# Substitutions in an antibody Fv against a DUF4314 domain-containing protein

The target was a DUF4314 domain-containing protein from Bacillota.

Target sequence: MNLNIERIKEKYPVGTRIKLKYMDDDYAVPSGTCGAVDFVDDEGQIHMLWDNGRTLALIDGLDDFEIIDIEKGIKI

Starting Fv, with its heavy (H:) and light (L:) chains each numbered sequentially: VH: EVTLKESGPALVKPTQTLTLTCTFSGFSFSAPRVGVGWIRQPPGKALEWLANIYSGGAKTYNPSLKNRLTISKDTSKNQVVLTMTNMDPVDTATYYCARIVSGLIDVWGQGTMVTVSS VL: DIQMTQSPSSLSASVGDRVTITCLASEDIDNLLAWYQQKPGKAPKLLIYAADKLESGVPSRFSGSGSGTDYTLTISSLQPEDFATYYCQQFFKYPFTFGGGTKVEIK

This is the structural model for those sequences.
């Protein structure tokens, strides 16, 4: 397992709440959508359960998003 | 140019396990949100999605067939493998592999016909 | 699961006719719908993606429209090479599901 991918898995554990700011994809989830991390795969893609029912994965370093509700909904 | 080609047996006996290999070229399997999927079509019938695998190993299966399907990849060989257990004559179909980008199937292989009979 | 209901299941039309095929999703799919053409003995080919976007190399007589749950493929002037079966598919969420197909027969 790549050490960079291990760091992504540590940063985004299952259940981490995310707010999307911008997704670089032709079929992007709308900006402002919230969701929870489902899991991080072996290429470091962050698979999501978006609150709108979508599941399209996030790419750390490509898409723009922020962790919310780490403990009380305060951004870090 | 993106290409995908299916390979495997043309004939399988009932209860046997089918193993199909998709060999692909012309795209990076490590690109964002790229996967390879399998779709089948019984003769004269509609298309049925079976499974996807993404470059990072994330897998999704048709829930109606989940207990019978296994999908895996060998990135070094540009291959994706589908295994389907307990084959039955109703599983007779053309099996396609295809490229998936953010859920869209955009390039199909030519398909391979699999007949299940005694 | 999102069910895709396609109609009609088959149709016959003359060369030059305007042909309309519909696809109804059981829930809103936010235009994340594709249309495929399949000629006998061949693999499907992508025609339209994201409901209304024409794939490169597809003739301009093909167009897609719709939103929400109701989507339409239109062939503005049917040609002999358009004899095929057409499928819609949603790619909004898993499992990604297909319509039952529409067989278009010429003459």
């Amino acid at each position: 397992m790549n050490l960079n991918i291990e760091r992504i898995k540590e940063k985004y554990p299952v259940g981490t709440r995310i707010k999307l700011k911008y997704m670089d994809d032709d079929y992007a989830v709308p900006s402002g959508t919230c969701g929870a991390v489902d899991f991080v795969d072996d290429e470091g893609q962050i698979h999501m359960l978006w609150d709108n029912g979508r599941t399209l994965a996030l790419i750390d370093g490509l898409d723009d998003f922020e962790i919310i509700d780490i403990e009380k909904g305060i951004k870090i | 140019e993106v290409t995908l080609k299916e390979s495997g047996p043309a004939l399988v006996k009932p209860t046997q396990t089918l193993t199909l290999t998709c060999t692909f070229s012309g795209f990076s399997f490590s690109a964002p949100r790229v996967g390879v999927g399998w779709i089948r079509q019984p003769p004269g019938k509609a298309l049925e999605w079976l499974a996807n695998i993404y470059s990072g190993g994330a897998k999704t299966y048709n829930p109606s067939l989940k207990n019978r399907l296994t999908i895996s990849k060998d990135t070094s060989k540009n291959q994706v493998v589908l295994t389907m257990t307990n084959m039955d004559p109703v599983d007779t179909a053309t099996y396609y592999c295809a490229r998936i980008v953010s859920g869209l199937i955009d390039v199909w292989g030519q398909g391979t016909m699999v007949t299940v009979s005694s | 699961d999102i069910q895709m209901t396609q109609s009609p299941s088959s149709l016959s039309a003359s060369v030059g006719d305007r042909v309309t095929i519909t696809c109804l999703a059981s829930e809103d799919i936010d235009n994340l719908l594709a249309w495929y053409q399949q000629k006998p003995g061949k693999a499907p080919k992508l025609l339209i993606y994201a409901a209304d976007k024409l794939e490169s190399g597809v003739p301009s007589r093909f167009s897609g429209s719709g939103s929400g749950t109701d989507y339409t493929l239109t062939i503005s002037s049917l040609q002999p090479e358009d004899f095929a079966t057409y499928y819609c598919q949603q790619f909004f969420k898993y499992p990604f599901t297909f319509g039952g197909g529409t067989k278009v027969e010429i003459k």

All structures and effects of substitutions were inferred from computational predictions, not measured.

1. H:Gly103Glu, in CDR-H3, ranked better than the starting design and was carried forward. The glycine had made no steady contact with the target, and the glutamate only grazed target Thr55 and Leu56. A polar side chain may have suited this loop, which also carries the basic Arg54, but such light contact did not fully explain the gain.

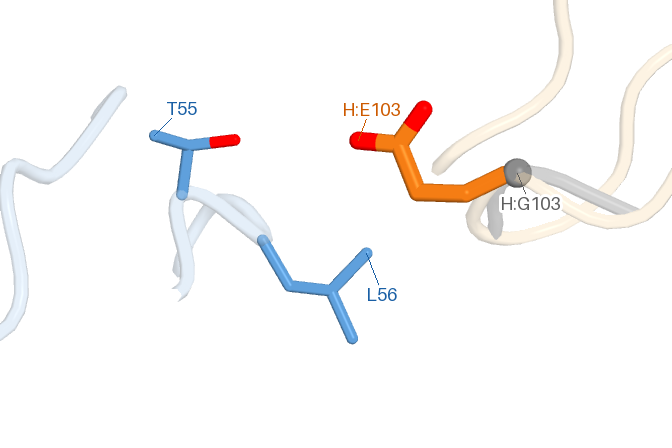
H:Gly103Glu is shown with the old residue in gray, the new one in orange, and target Thr55 and Leu56 in blue. Only one of the repeated predictions is pictured each time, with dashes for its possible hydrogen bonds; the text counts only contacts that most of the models share.

2. L:Phe91Asn, in CDR-L3, was predicted to be neutral and was not kept. Like the phenylalanine, the asparagine lay against target Tyr27, and it added a hydrogen bond to that residue. Gains elsewhere, including contact between L:Tyr49 and target Asp26, may have been offset as H:Arg33 lost its hydrogen bond to the target Asp24 backbone and its packing against Asp25.

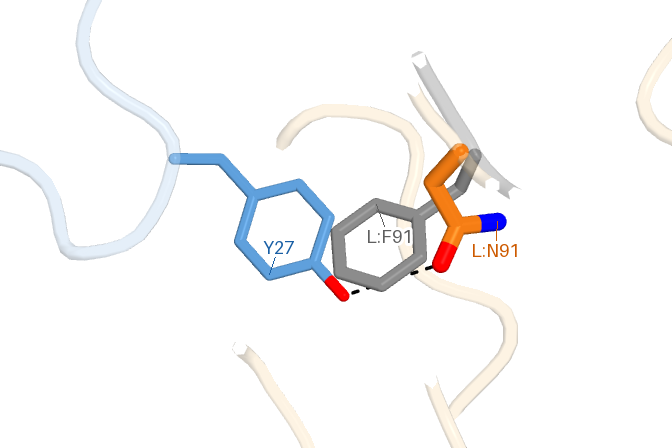
L:Phe91Asn is shown beside target Tyr27.

3. With H:Phe29Leu, in CDR-H1, the modelled interface deteriorated, so phenylalanine stayed. Neither residue touched the target consistently, although L:Ala50 lost contact with target Tyr27. The larger ring may have supported the shape of CDR-H1 from within, but the contacts gave no direct explanation.

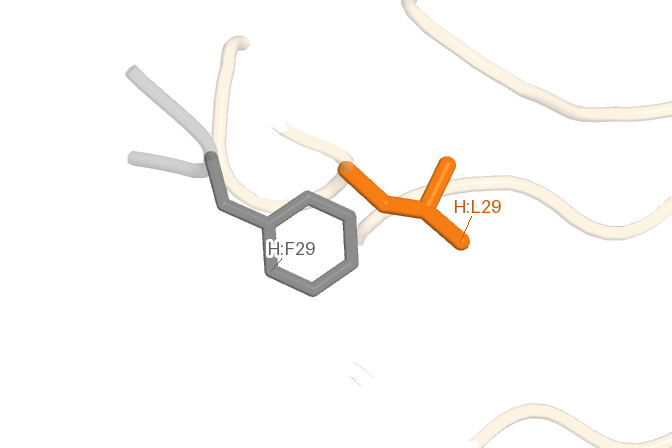
H:Phe29Leu is shown with no target residue near enough to draw.

4. The CDR-H2 mutant H:Ser55Gly ranked worse than the best design so far and was dropped. Serine had formed a hydrogen bond to target Gln45, whereas glycine made no lasting contact. Loss of the small polar side chain, perhaps together with added loop flexibility, was the likely cost.

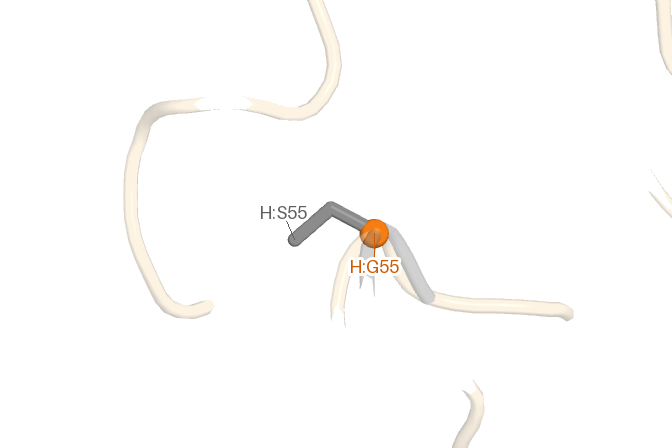
H:Ser55Gly is shown with the old binder superimposed on the new pose and no target residue within drawing range.

5. H:Ser55Lys, at the same position, was predicted to be strongly deleterious and was rejected. The mutant could not be placed on the target with confidence, so what replaced the hydrogen bond to target Gln45 was unknown. Together with the glycine result, this suggested a preference for a short polar side chain.

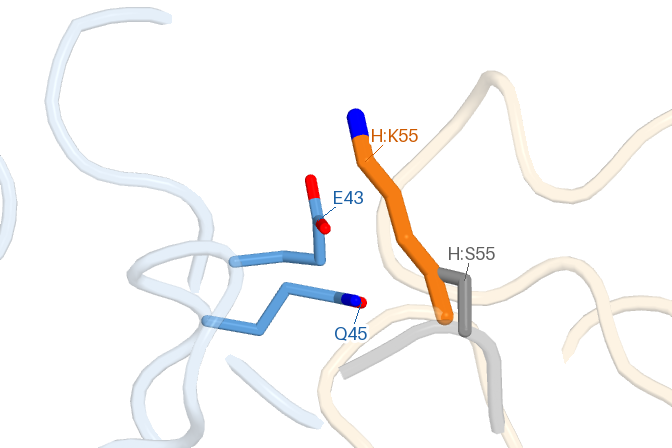
H:Ser55Lys is shown near target Glu43 and Gln45, with the mutant superimposed on the earlier design's pose.

6. L:Phe91Arg was predicted to destabilize the complex and was set aside. Arginine preserved the packing against target Tyr27, but the neighboring L:Phe92 lost its backbone hydrogen bond to target Arg54, and H:Ser102 no longer rested on Tyr27. A long, positively charged side chain may have been awkward near Arg54 in this version of the binder.

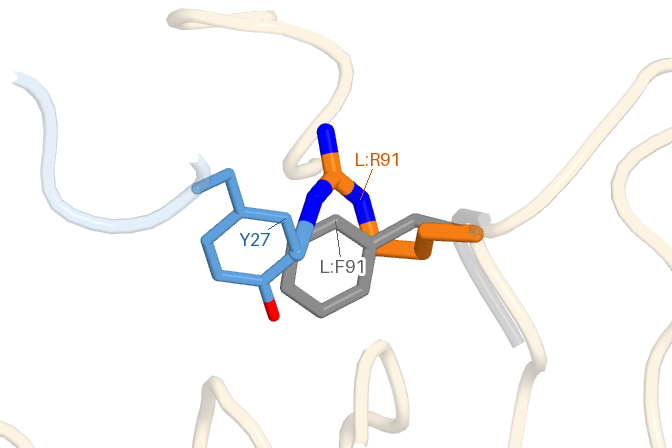
L:Phe91Arg is shown next to target Tyr27.

7. H:Gly35Glu, in CDR-H1, improved the modelled interface, and this mutant became the best design so far. Neither glycine nor glutamate made steady contact with the target, so the effect was probably indirect, through a shift in the binding loops. H:Tyr54 now packed against target Gln45 and His47. H:Arg33 gained packing against target Ala57 while giving up its contacts with Asp24 and Asp25.

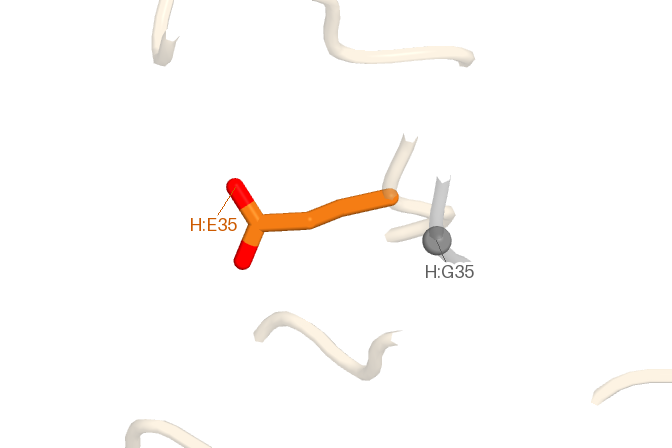
H:Gly35Glu is shown with no target residue close enough to include.

8. L:Phe91Tyr ranked worse and was discarded. Phenylalanine had rested against target Tyr27 and, by this stage, formed a backbone hydrogen bond to target Arg54. Tyrosine merely brushed Arg54, and L:Leu32 and L:Ala50 also lost their packing against Tyr27. The added hydroxyl may have made the rigid side chain too long for the space around that target ring.

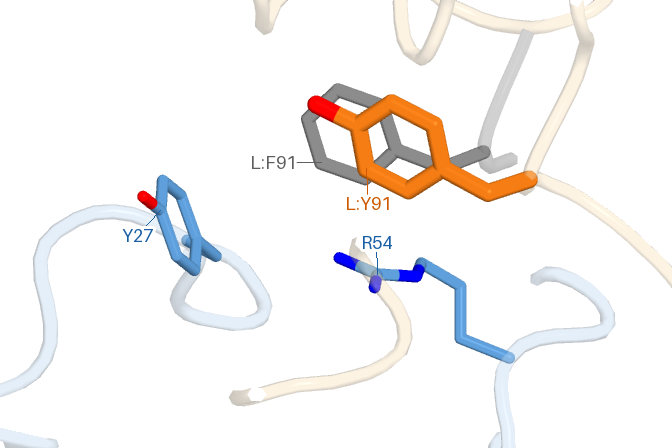
L:Phe91Tyr is shown with target Tyr27 and Arg54.

9. In CDR-H2, H:Tyr54Thr was predicted to be deleterious, and tyrosine was retained. Its ring had covered target Gln45, His47 and Ala57, whereas threonine scarcely reached target Asp41 and His47. The short, branched side chain apparently could not replace a broad aromatic face against the target's strands.

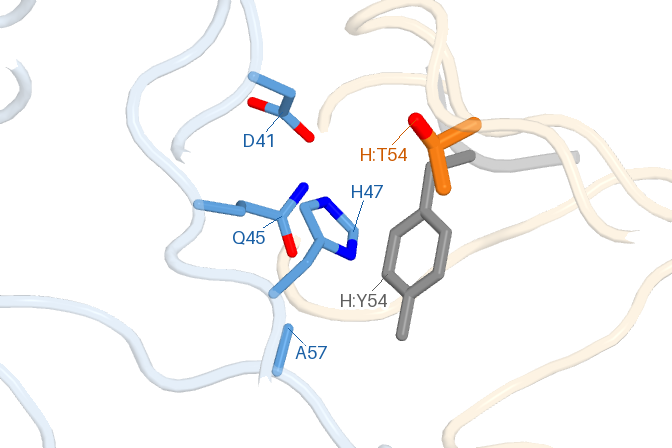
H:Tyr54Thr is shown among target Asp41, Gln45, His47 and Ala57.

10. The ranking was essentially unchanged by L:Asp30Val, in CDR-L1, and the substitution was not adopted. Aspartate had only skimmed target Pro30, and valine made no regular contact. Tolerance of a change from charged to hydrophobic suggested that this position at the rim contributed little.

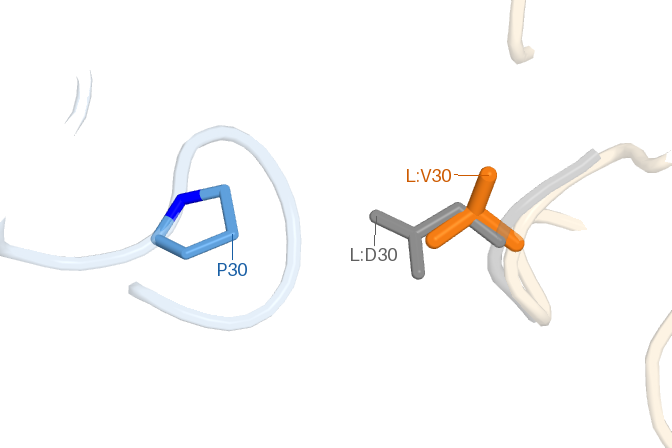
L:Asp30Val is shown near target Pro30.

11. H:Gly56His, in CDR-H2, was predicted to destabilize the complex greatly and was rejected. Glycine had made a backbone-to-backbone hydrogen bond with target Asp42. Histidine lost this bond and lay against target Asp41, while H:Tyr54 lost its packing against target Gln45. The absence of a side chain had probably allowed the main chains to approach closely.

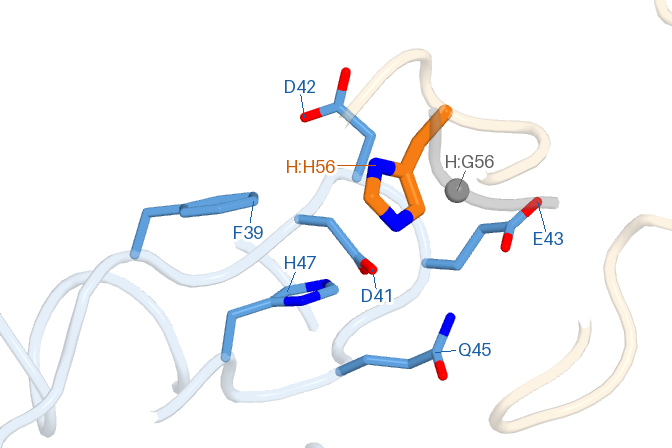
H:Gly56His is shown with target Phe39, Asp41, Asp42, Glu43, Gln45 and His47.

12. L:Phe91Arg, now made in the design containing H:Glu35, was predicted to be neutral and was not kept. Arginine gave up the phenylalanine's backbone hydrogen bond to target Arg54 and only glanced off target Tyr27. Possible compensation came from a restored salt bridge between H:Arg33 and target Asp25, and from H:Leu104 packing against Tyr27. The contrast with mutant 6 suggested that the cost of arginine depended on the surrounding sequence.

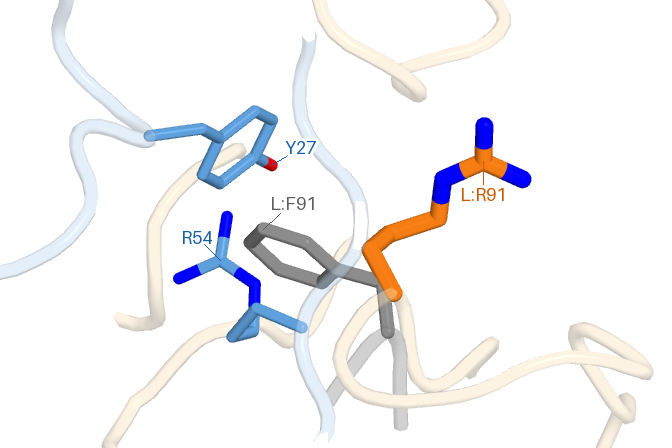
L:Phe91Arg is shown alongside target Tyr27 and Arg54.

13. With H:Arg33Tyr, in CDR-H1, the modelled interface deteriorated sharply, so arginine stayed. It had formed a salt bridge with target Asp63, packed against target Met23, Leu56 and Ala57, and made hydrogen bonds to Gln45 and the Ala57 backbone. Tyrosine instead hydrogen-bonded to Asp63 and lay against target Ile59 and Leu62. A neutral ring seemed a poor substitute for a long, flexible cation at this acidic site.

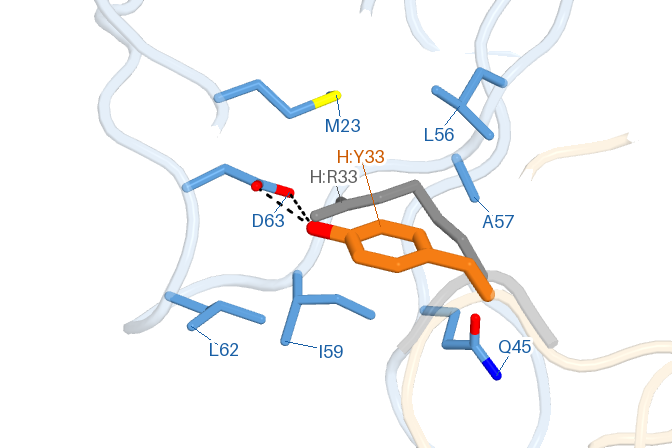
H:Arg33Tyr is shown among target Met23, Gln45, Leu56, Ala57, Ile59, Leu62 and Asp63.

14. L:Phe91Asn, also repeated with H:Glu35 present, was predicted to be beneficial and was carried forward. The compact amide again kept the packing against target Tyr27 and added a hydrogen bond to it, although the backbone hydrogen bonds from CDR-L3 to target Arg54 were lost. This time H:Arg33 regained its salt bridge with target Asp25, and H:Glu103 bonded to the backbone of target Leu56. These accompanying gains may explain the difference from mutant 2.

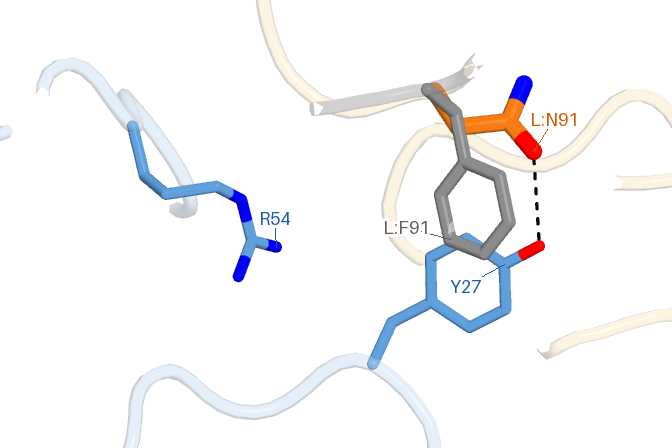
L:Phe91Asn is shown with target Tyr27 and Arg54.

15. H:Arg33Met ranked far worse than the best design so far and was discarded. Arginine had paired with target Asp25 and Asp63, whereas the mutant gave no reliable model of the complex from which to read contacts. Methionine is long and flexible but uncharged, so this result, like that for tyrosine, pointed to the importance of the charged, hydrogen-bonding guanidinium group.

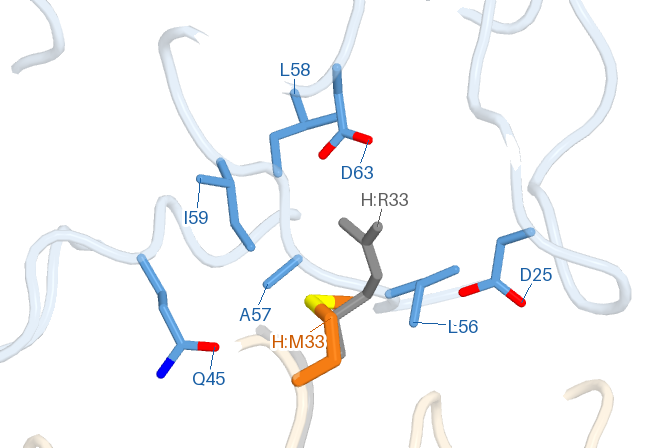
H:Arg33Met is shown near target Asp25, Gln45, Leu56, Ala57, Leu58, Ile59 and Asp63.

The best design overall was mutant 14, which combined H:Gly35Glu, H:Gly103Glu and L:Phe91Asn. It ranked far better than the starting Fv, and its interface was predicted with confidence.

Final sequence: VH: EVTLKESGPALVKPTQTLTLTCTFSGFSFSAPRVEVGWIRQPPGKALEWLANIYSGGAKTYNPSLKNRLTISKDTSKNQVVLTMTNMDPVDTATYYCARIVSELIDVWGQGTMVTVSS VL: DIQMTQSPSSLSASVGDRVTITCLASEDIDNLLAWYQQKPGKAPKLLIYAADKLESGVPSRFSGSGSGTDYTLTISSLQPEDFATYYCQQNFKYPFTFGGGTKVEIK

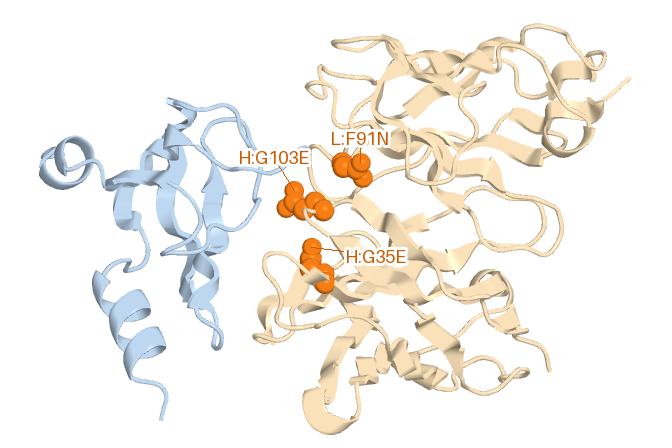
The final complex is shown with the target in pale blue, the binder in pale orange, and the side chains that differ from the start as orange spheres.

Against this target, the predictions favored an arginine at H:33, with its charge paired with target Asp25 and Asp63 and its side chain lying against Met23, Leu56 and Ala57. In CDR-H2 they favored an aromatic ring at H:54 over target Gln45 and His47, a small polar serine at H:55 bonding to target Gln45 or, in the final design, Glu43, and a glycine at H:56 meeting the backbone of target Asp42. Glutamate was preferred at H:103, where it ultimately formed a salt bridge with target Arg54 and hydrogen bonds to Thr55 and the Leu56 backbone. Target Tyr27 was enclosed by H:Leu104, L:Leu32, L:Tyr49, L:Ala50 and L:Asn91, although the asparagine outranked phenylalanine only once H:Glu35 was present.

The predictions weighed most heavily against removing the arginine at H:33 or placing large side chains at H:55 and H:56. They also disfavored glycine at H:55, threonine at H:54 and tyrosine at L:91, where arginine brought no benefit either. Lack of target contact did not make a position free to vary: L:30 tolerated valine, but phenylalanine at H:29 and glutamate at H:35 were both preferred, probably for their influence on the loops that did the binding.